Edits to an antibody Fv against an acyl carrier protein

The target was an acyl carrier protein from Cystobacterineae: MTDGFFSGIARKLGFASEEKPHIIPDEAGLRAWLVQWLAKQIKVEPSQIDTAKRFDEYGLDSRVAVQVSGELEKIIERRLSPALLFEYPTIDELAKALAKDTAEQSDAVEA

The starting Fv, numbered sequentially along each chain, was: VH: EVQLLESGGGLVQPGGSLRLSCAASGLTRYLERKTWVRQAPGKGLEWVSGINRDGSRTYYADSVKGRFTISRDNSKNTLYLQMNSLRAEDTAVYYCAKEDLSIMSLDYWGQGTLVTVSS VL: DIQMTQSPSSLSASVGDRVTITCRSSQGIINILAWYQQKPEKAPQSLIYAADSLQSGVPSRFSGSGSGTDFTLTISNLQPEDFATYYCQQEGYGLLTFGGGTKVEIK

Structure prediction before any mutation:
């Protein structure tokens, strides 16, 4: 059960009609998502992904950067530039930066 | 609002050194970069240097690499530019700016501080 | 390094005119292109990001378009406050490059 989901307890207890907020992944969740995504893109097993290797060393181009940023926007529910893959050019760096930005944004925006 | 205020400009001889500061206030976010952009009198804008939020990445234009050092002190919300081995072509108004990395745009700018390098 | 060629370097126009400013990069870019307005003795202000998106508070008479190597800024129905210098700017790998600027003057 992810923290705050209260329904890892299958008792839906609080019930089907309750609206639960979308849970934005933490750093570990974002890293895992990016590993799965990259593995799918280059058609390897996730265990073969080096999270410290740069995206451009995997041969990923600007079309792929646009694609992944669009997928990430859905997950983190805020605008992202494809250029972030160049500013934070590894899975480790990108996941860390996104998680830190989420933490700062949630305190300021959700009030 | 984000507000940026540069200081430290002045007249300096070629070969001299000068340190610019930029005091920042207002909302912050982790996906940001602080930058220096300069403008020589009557000329266009020239990017000089940038630094990410935690200082782990710094960037320099070739024209200043090896002579200028960007740094920041997040406890004081202040950006610095150490300028060494100054040349006449470094004469410019130096602007501090904040880049929003979610859109890759310099969305807030200071008013600038003048650096004059002349004998 | 990417070079940005901006044209024209200056133009004269009247209130109400439609003006177009172009910016060309020496290499293709992924639409990390911004436009700025600068009035005399003032700092630049952001107008457009991501080639075609208006910054908050910018009037709808400003529009941006383009992709790859060719980008344009269009000002419809030019107003007295629009007489200024306009710069494009691209970014790659943390390195920023401005165009040379376009001065828009009153005819």
């Amino acid at each position: 059960m992810t923290d705050g989901f209260f329904s890892g307890i299958a008792r839906k207890l609080g019930f089907a009609s309750e609206e639960k907020p979308h849970i934005i992944p933490d750093e570990a969740g974002l890293r895992a998502w990016l590993v799965q995504w990259l593995a799918k893109q280059i058609k390897v097993e996730p265990s073969q992904i080096d999270t410290a290797k740069r995206f451009d060393e995997y041969g990923l181009d600007s079309r792929v950067a646009v694609q992944v940023s669009g997928e990430l926007e859905k997950i983190i529910e805020r605008r992202l530039s494809p250029a972030l893959l160049f500013e934070y050019p590894t899975i480790d760096e990108l996941a860390k930066a996104l998680a830190k930005d989420t933490a700062e944004q949630s305190d300021a925006v959700e009030a | 609002e984000v507000q940026l205020l540069e200081s430290g400009g002045g007249l300096v001889q070629p070969g001299g050194s000068l340190r610019l500061s930029c005091a920042a206030s207002g909302l912050t976010r982790y996906l940001e970069r602080k930058t220096w952009v300069r403008q020589a009198p009557g000329k266009g804008l020239e990017w000089v240097s940038g630094i990410n939020r935690d200082g782990s990445r710094t960037y320099y234009a070739d024209s200043v690499k090896g002579r200028f050092t960007i740094s920041r002190d997040n406890s004081k919300n202040t950006l610095y530019l150490q300028m060494n081995s100054l040349r006449a072509e470094d004469t410019a108004v130096y602007y501090c700016a904040k880049e929003d990395l979610s859109i890759m745009s310099l969305d807030y700018w200071g008013q600038g501080t003048l650096v004059t390098v002349s004998s | 390094d990417i070079q940005m060629t901006q044209s024209p370097s200056s133009l004269s126009a009247s209130v109400g005119d439609r003006v177009t400013i172009t910016c060309r990069s020496s290499q293709g870019i992924i639409n990390i292109l911004a436009w700025y307005q600068q009035k005399p003795e003032k700092a630049p202000q952001s107008l457009i990001y991501a080639a075609d998106s208006l910054q908050s508070g910018v009037p709808s008479r400003f529009s941006g378009s383009g992709s790859g190597t060719d980008f344009t800024l269009t000002i419809s129905n030019l107003q007295p406050e629009d007489f200024a210098t306009y710069y494009c700017q691209q970014e790659g790998y943390g390195l920023l490059t401005f165009g040379g600027g376009t001065k828009v003057e009153i005819k």

All structures and changes in binding described here were predicted, and none was measured.

Round 1 combined heavy Ser102Gly and light Tyr49Val. The serine had shared a backbone hydrogen bond with target Ser81, and the tyrosine had rested against target Arg79. The pair likely made the binder tighter than the starting design and was kept. Glycine preserved the bond, valine made no lasting contact, and heavy Arg29 gained contacts with target Arg78, Asp101 and Gln105. Neither edit could be credited alone.

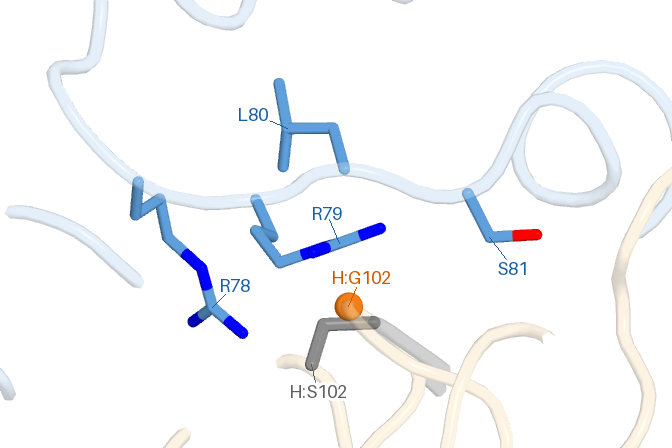
Heavy Ser102Gly near target Arg78 to Ser81, with the old side chain gray, the new one orange and target residues blue. These views use one predicted model apiece and draw its polar contacts as dashes; the description keeps to bonds found in a majority of the models.

Round 2 introduced heavy Tyr30Glu, Asn52Lys and Gly102His. Tyr30 had lain against target Ala97, Lys100 and Asp101, Asn52 had touched target Glu87, and Gly102 had bonded to target Ser81. The result was likely a far poorer binder than the best design so far. No reliable complex could be modelled, although glutamate beside target Asp101 may have been repelled.

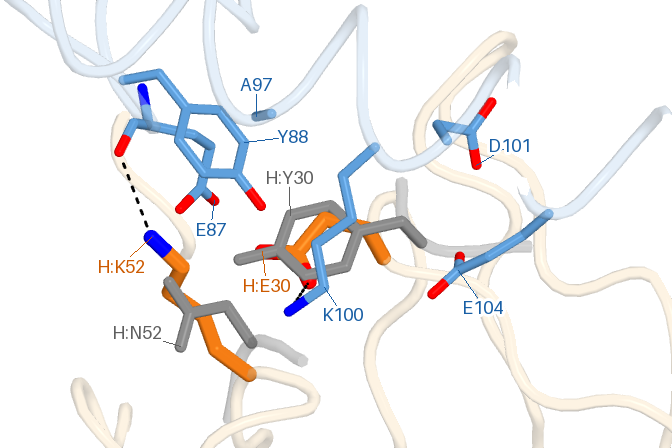
Heavy Tyr30Glu and Asn52Lys with target Glu87, Ala97, Lys100 and Asp101.

Round 3 scored heavy Asn52Arg, at the CDR-H2 position touching target Glu87. The predicted verdict was a gain, and the edit was kept. Arginine formed a salt bridge with target Glu87, hydrogen-bonded to its backbone and lay against target Tyr88. Its reach and positive charge probably suited this acidic site.

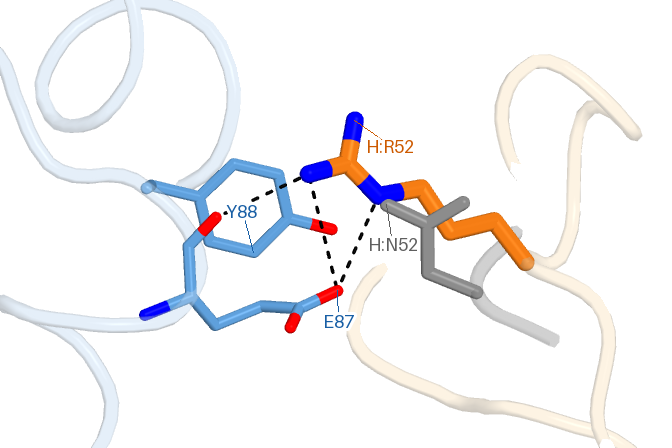
Heavy Asn52Arg with target Glu87 and Tyr88.

Round 4 made heavy Leu27Gln, Arg52Pro and Tyr59Leu. Leu27 had contacted target Ala108, while Arg52 and Tyr59 had both bonded to target Glu87. Predicted binding placed the variant far below the best design so far. Gln27 only grazed the target, Leu59 lost contact, and Pro52 touched target Glu87 without bonding. Removing two polar partners of that glutamate was a plausible cause.

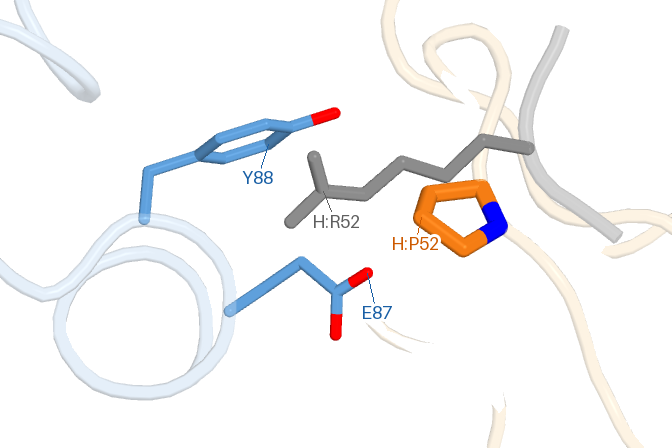
Heavy Arg52Pro with target Glu87 and Tyr88.

Round 5 tried heavy Leu31Ile in CDR-H1, where leucine had nestled among target Leu84, Tyr88, Ala97 and Asp101. The edit likely made the binder looser than the best design so far. Isoleucine retained those neighbours and added target Leu98, so the contacts did not explain the loss.

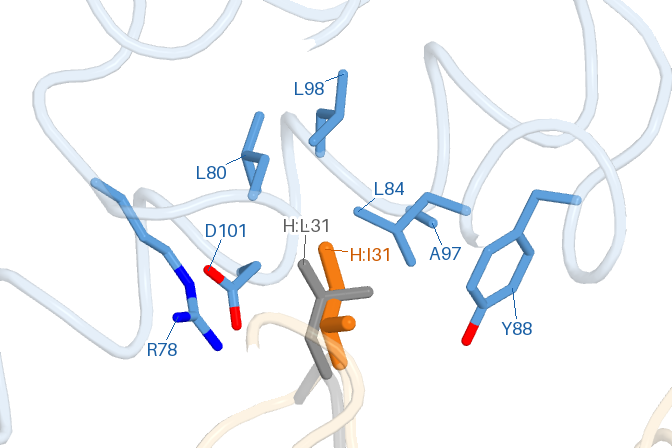
Heavy Leu31Ile with target Leu84, Tyr88, Ala97, Leu98 and Asp101.

Round 6 paired heavy Tyr30Gln with light Ser53Asp. The tyrosine had spanned target Ala97, Lys100, Asp101 and Glu104, while the serine had only brushed target Arg79. This was likely a far poorer binder than the best design so far. Aspartate gained a salt bridge to target Arg79, but glutamine touched only target Lys100 and Asp101 and lost both backbone hydrogen bonds. Those losses may have outweighed the new charge pair.

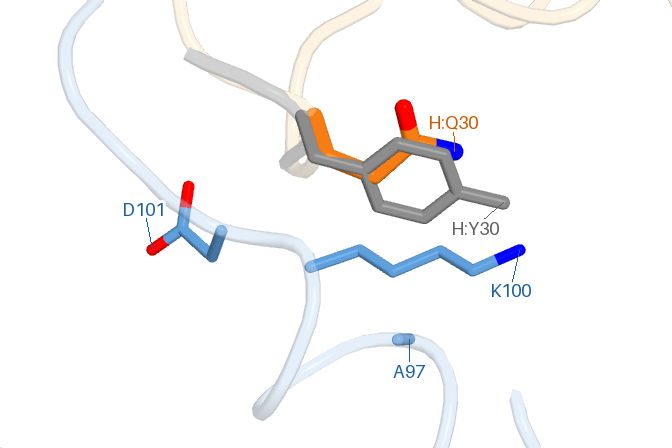
Heavy Tyr30Gln with target Ala97, Lys100 and Asp101, the old binder overlaid on the new pose.

Round 7 scored light Ile32Glu, at a CDR-L1 position that had grazed target Ser81 and Pro82. The predicted verdict was neutral, and the edit was not kept. Glutamate leaned on target Ala83 without finding a charged partner, apparently trading one minor contact for another.

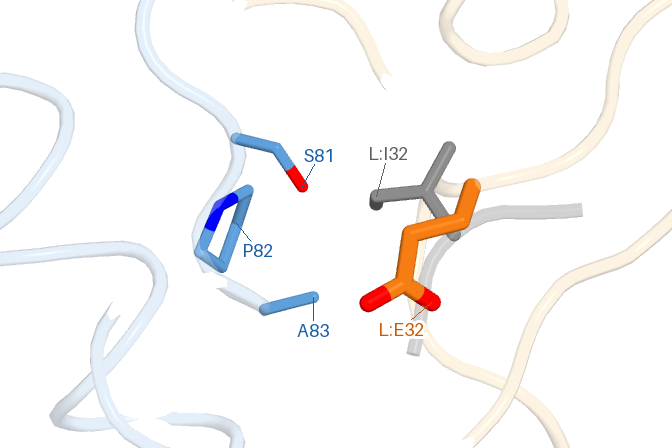
Light Ile32Glu with target Ser81, Pro82 and Ala83.

Round 8 combined heavy Tyr30Asn, Tyr59Arg and Ile103Leu. The old residues had contacted, respectively, the target helix around Asp101, target Glu87 and target Arg79. The prediction placed this variant far below the best design so far. The binder shifted, Asn30 lost target Glu104, Arg59 found no stable partner, and heavy Arg52 lost its salt bridge, although Leu103 still met target Arg79. Several of these changes could have contributed.

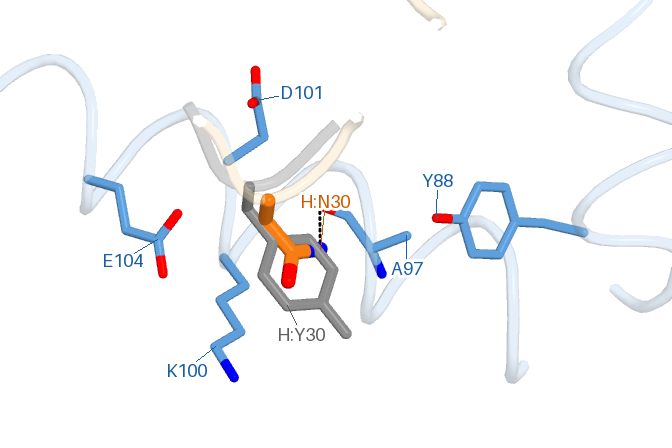
Heavy Tyr30Asn with target Tyr88, Ala97, Lys100, Asp101 and Glu104.

Round 9 isolated heavy Tyr30Asn, again removing the ring from the target helix. This alone likely made the binder far looser than the best design so far. Asparagine bonded to the backbone of target Ala97 but lost target Glu104, and new contacts between heavy residues 24 to 26 and the target's tail did not compensate. A small amide probably could not replace the broad aromatic surface.

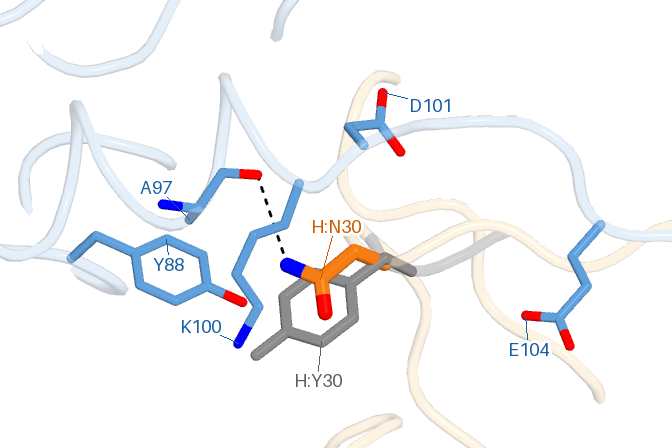
Heavy Tyr30Asn beside target Ala97, Lys100, Asp101 and Glu104.

Round 10 joined heavy Arg33Gln with light Gly94Lys. The arginine had formed a salt bridge with target Glu87, which the glycine had scarcely reached. The result was likely a far poorer binder than the best design so far. Neither new residue held a contact, suggesting that the added lysine could not stand in for the lost salt bridge.

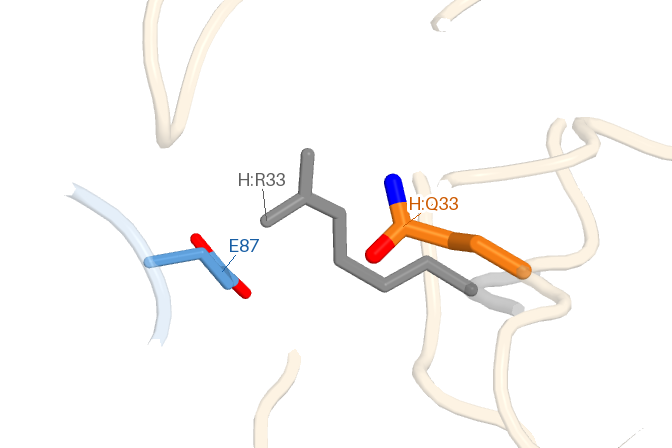
Heavy Arg33Gln with target Glu87.

Round 11 scored heavy Gly102Ser, restoring the original CDR-H3 residue where the backbone had bonded to target Ser81. The computed verdict was neutral, and glycine stayed. The bond persisted, while heavy Arg29 lost some contacts and heavy Asp100 lost its salt bridge to target Arg78. Either small residue seemed able to support the backbone pairing.

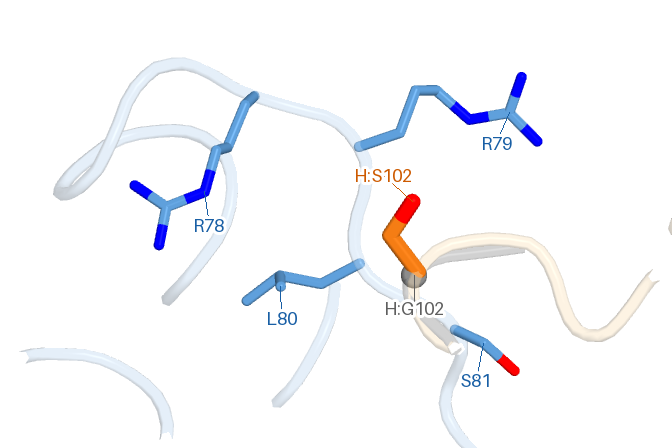
Heavy Gly102Ser with target Arg78 to Ser81.

Round 12 made heavy Arg29His and Tyr30His. The arginine had formed a salt bridge with target Asp101 and a hydrogen bond with target Gln105, and the tyrosine had covered the same helix. Predicted binding fell far below that of the best design so far. No dependable pose emerged, but histidine, smaller and mostly uncharged, plausibly filled neither role.

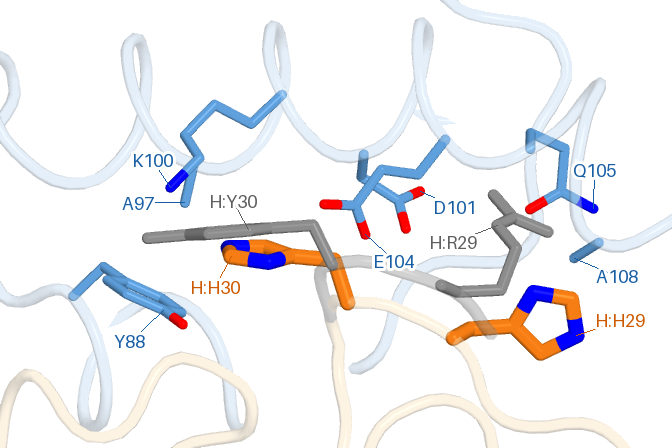
Heavy Arg29His and Tyr30His with target Ala97, Lys100, Asp101, Glu104 and Gln105.

Round 13 tried heavy Asp100Glu, lengthening a CDR-H3 side chain that had formed a salt bridge with target Arg78. The edit likely made the binder looser than the best design so far. The bridge survived, but heavy Arg29 no longer rested against target Arg78. Because that contact had also vanished in the neutral round 11, the cause remained unclear.

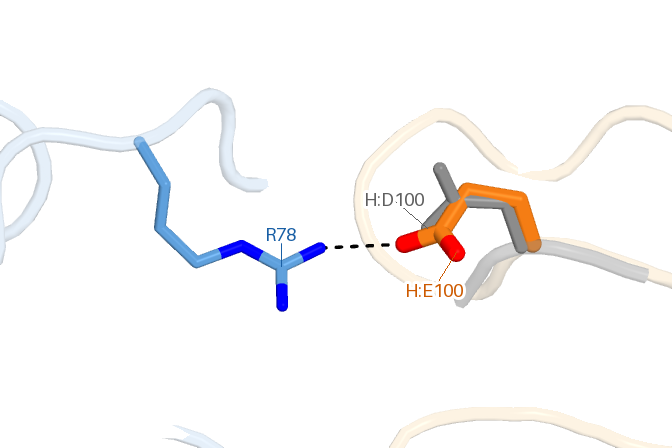
Heavy Asp100Glu with target Arg78.

Round 14 combined heavy Thr28Met with light Asn31Asp and Ile32Pro. The threonine had brushed target Glu104, the asparagine had lacked a stable partner, and the isoleucine had grazed target Ser81 and Pro82. This was likely a poorer binder than the best design so far. Methionine remained peripheral, aspartate bonded to target Ser81 and touched target Ala83, and proline lost contact. Proline may have strained the loop, but the edits were not separated.

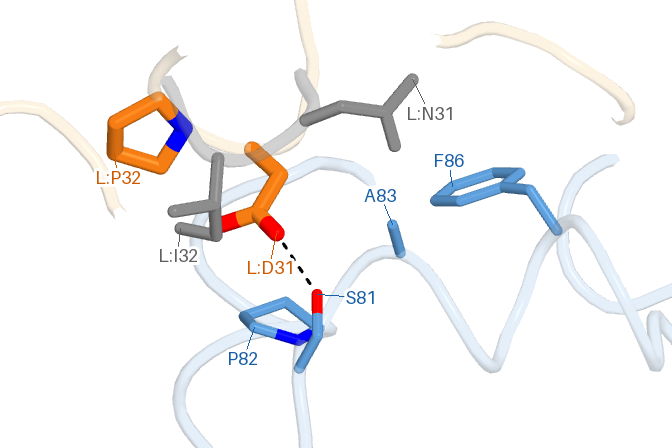
Light Asn31Asp and Ile32Pro with target Ser81, Pro82, Ala83 and Phe86.

Round 15 scored heavy Tyr59Phe and Gly102Leu, replacing residues that had hydrogen-bonded to target Glu87 and Ser81, respectively. The predicted verdict was a loss. Phenylalanine, lacking the hydroxyl, gave up its bond. Leucine kept the backbone pairing and pressed against target Arg78 and Leu80, while heavy Arg29 and Asp100 lost contacts. Either the missing hydroxyl or the added bulk could have been responsible.

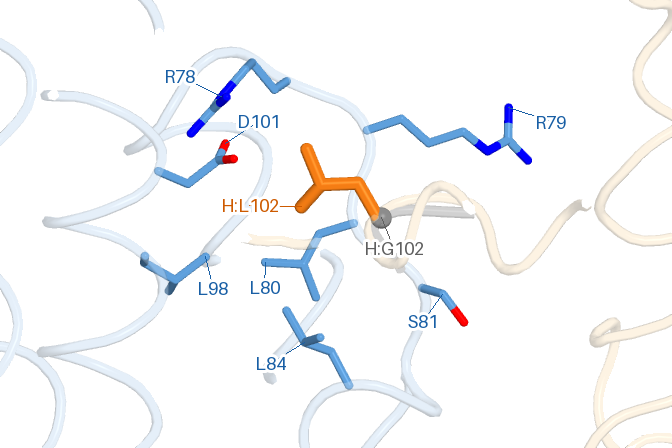
Heavy Gly102Leu with target Arg78, Leu80, Ser81 and Leu84.

Round 16 combined heavy Gly102Ser with light Ile32Glu and Val49Tyr. The glycine had bonded to target Ser81, the isoleucine had grazed target Ser81 and Pro82, and the valine had brushed target Arg79. Predicted binding placed the variant above the best design so far, and all three edits were kept. Serine retained the backbone bond, glutamate added a hydrogen bond to target Ser81, and tyrosine only skimmed target Arg79. The first two edits had each been neutral alone, so the gain may have come from the tyrosine or from the combination.

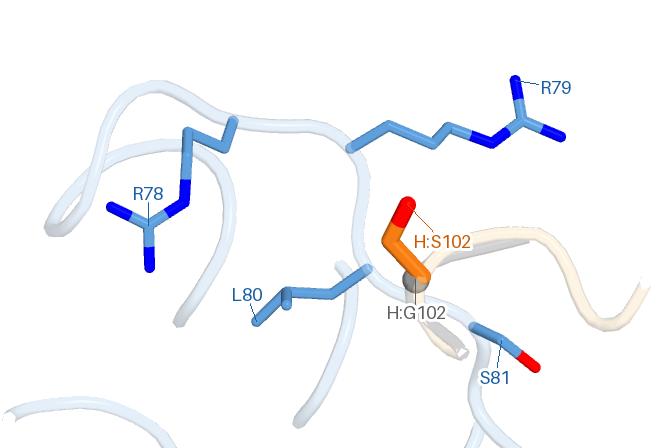
Heavy Gly102Ser beside target Arg78, Arg79, Leu80 and Ser81.

The round 16 design was the best overall and was predicted to bind far better than the start, with a confidently modelled interface. Both round 1 edits had been reversed, leaving only heavy Asn52Arg and light Ile32Glu: VH: EVQLLESGGGLVQPGGSLRLSCAASGLTRYLERKTWVRQAPGKGLEWVSGIRRDGSRTYYADSVKGRFTISRDNSKNTLYLQMNSLRAEDTAVYYCAKEDLSIMSLDYWGQGTLVTVSS VL: DIQMTQSPSSLSASVGDRVTITCRSSQGIINELAWYQQKPEKAPQSLIYAADSLQSGVPSRFSGSGSGTDFTLTISNLQPEDFATYYCQQEGYGLLTFGGGTKVEIK

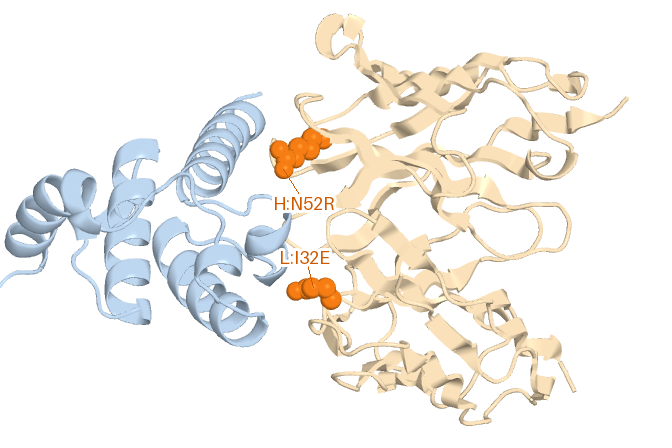
The final complex, with the target pale blue, the binder pale orange and side chains that differ from the start as orange spheres.

Overall, the predictions favored a binder that held two main sites. Along the target helix around Asp101, they favored arginine at heavy 29, a broad tyrosine ring at heavy 30 and leucine over isoleucine at heavy 31, with the unedited heavy Arg53 pairing with target Glu104. Around target Glu87, they favored positive charges and hydrogen-bond donors, supplied by heavy Arg33, Arg52 and Tyr59. Nearby, target Ser81 was suited by a small residue at heavy 102 and, in the final combination, glutamate at light 32. Heavy Met104 and light Ile30 and Tyr93 added nonpolar contacts but were never varied. The predictions disfavored smaller polar residues at heavy 30, a longer acid at heavy 100, and combinations that stripped target Glu87 of a bonding partner.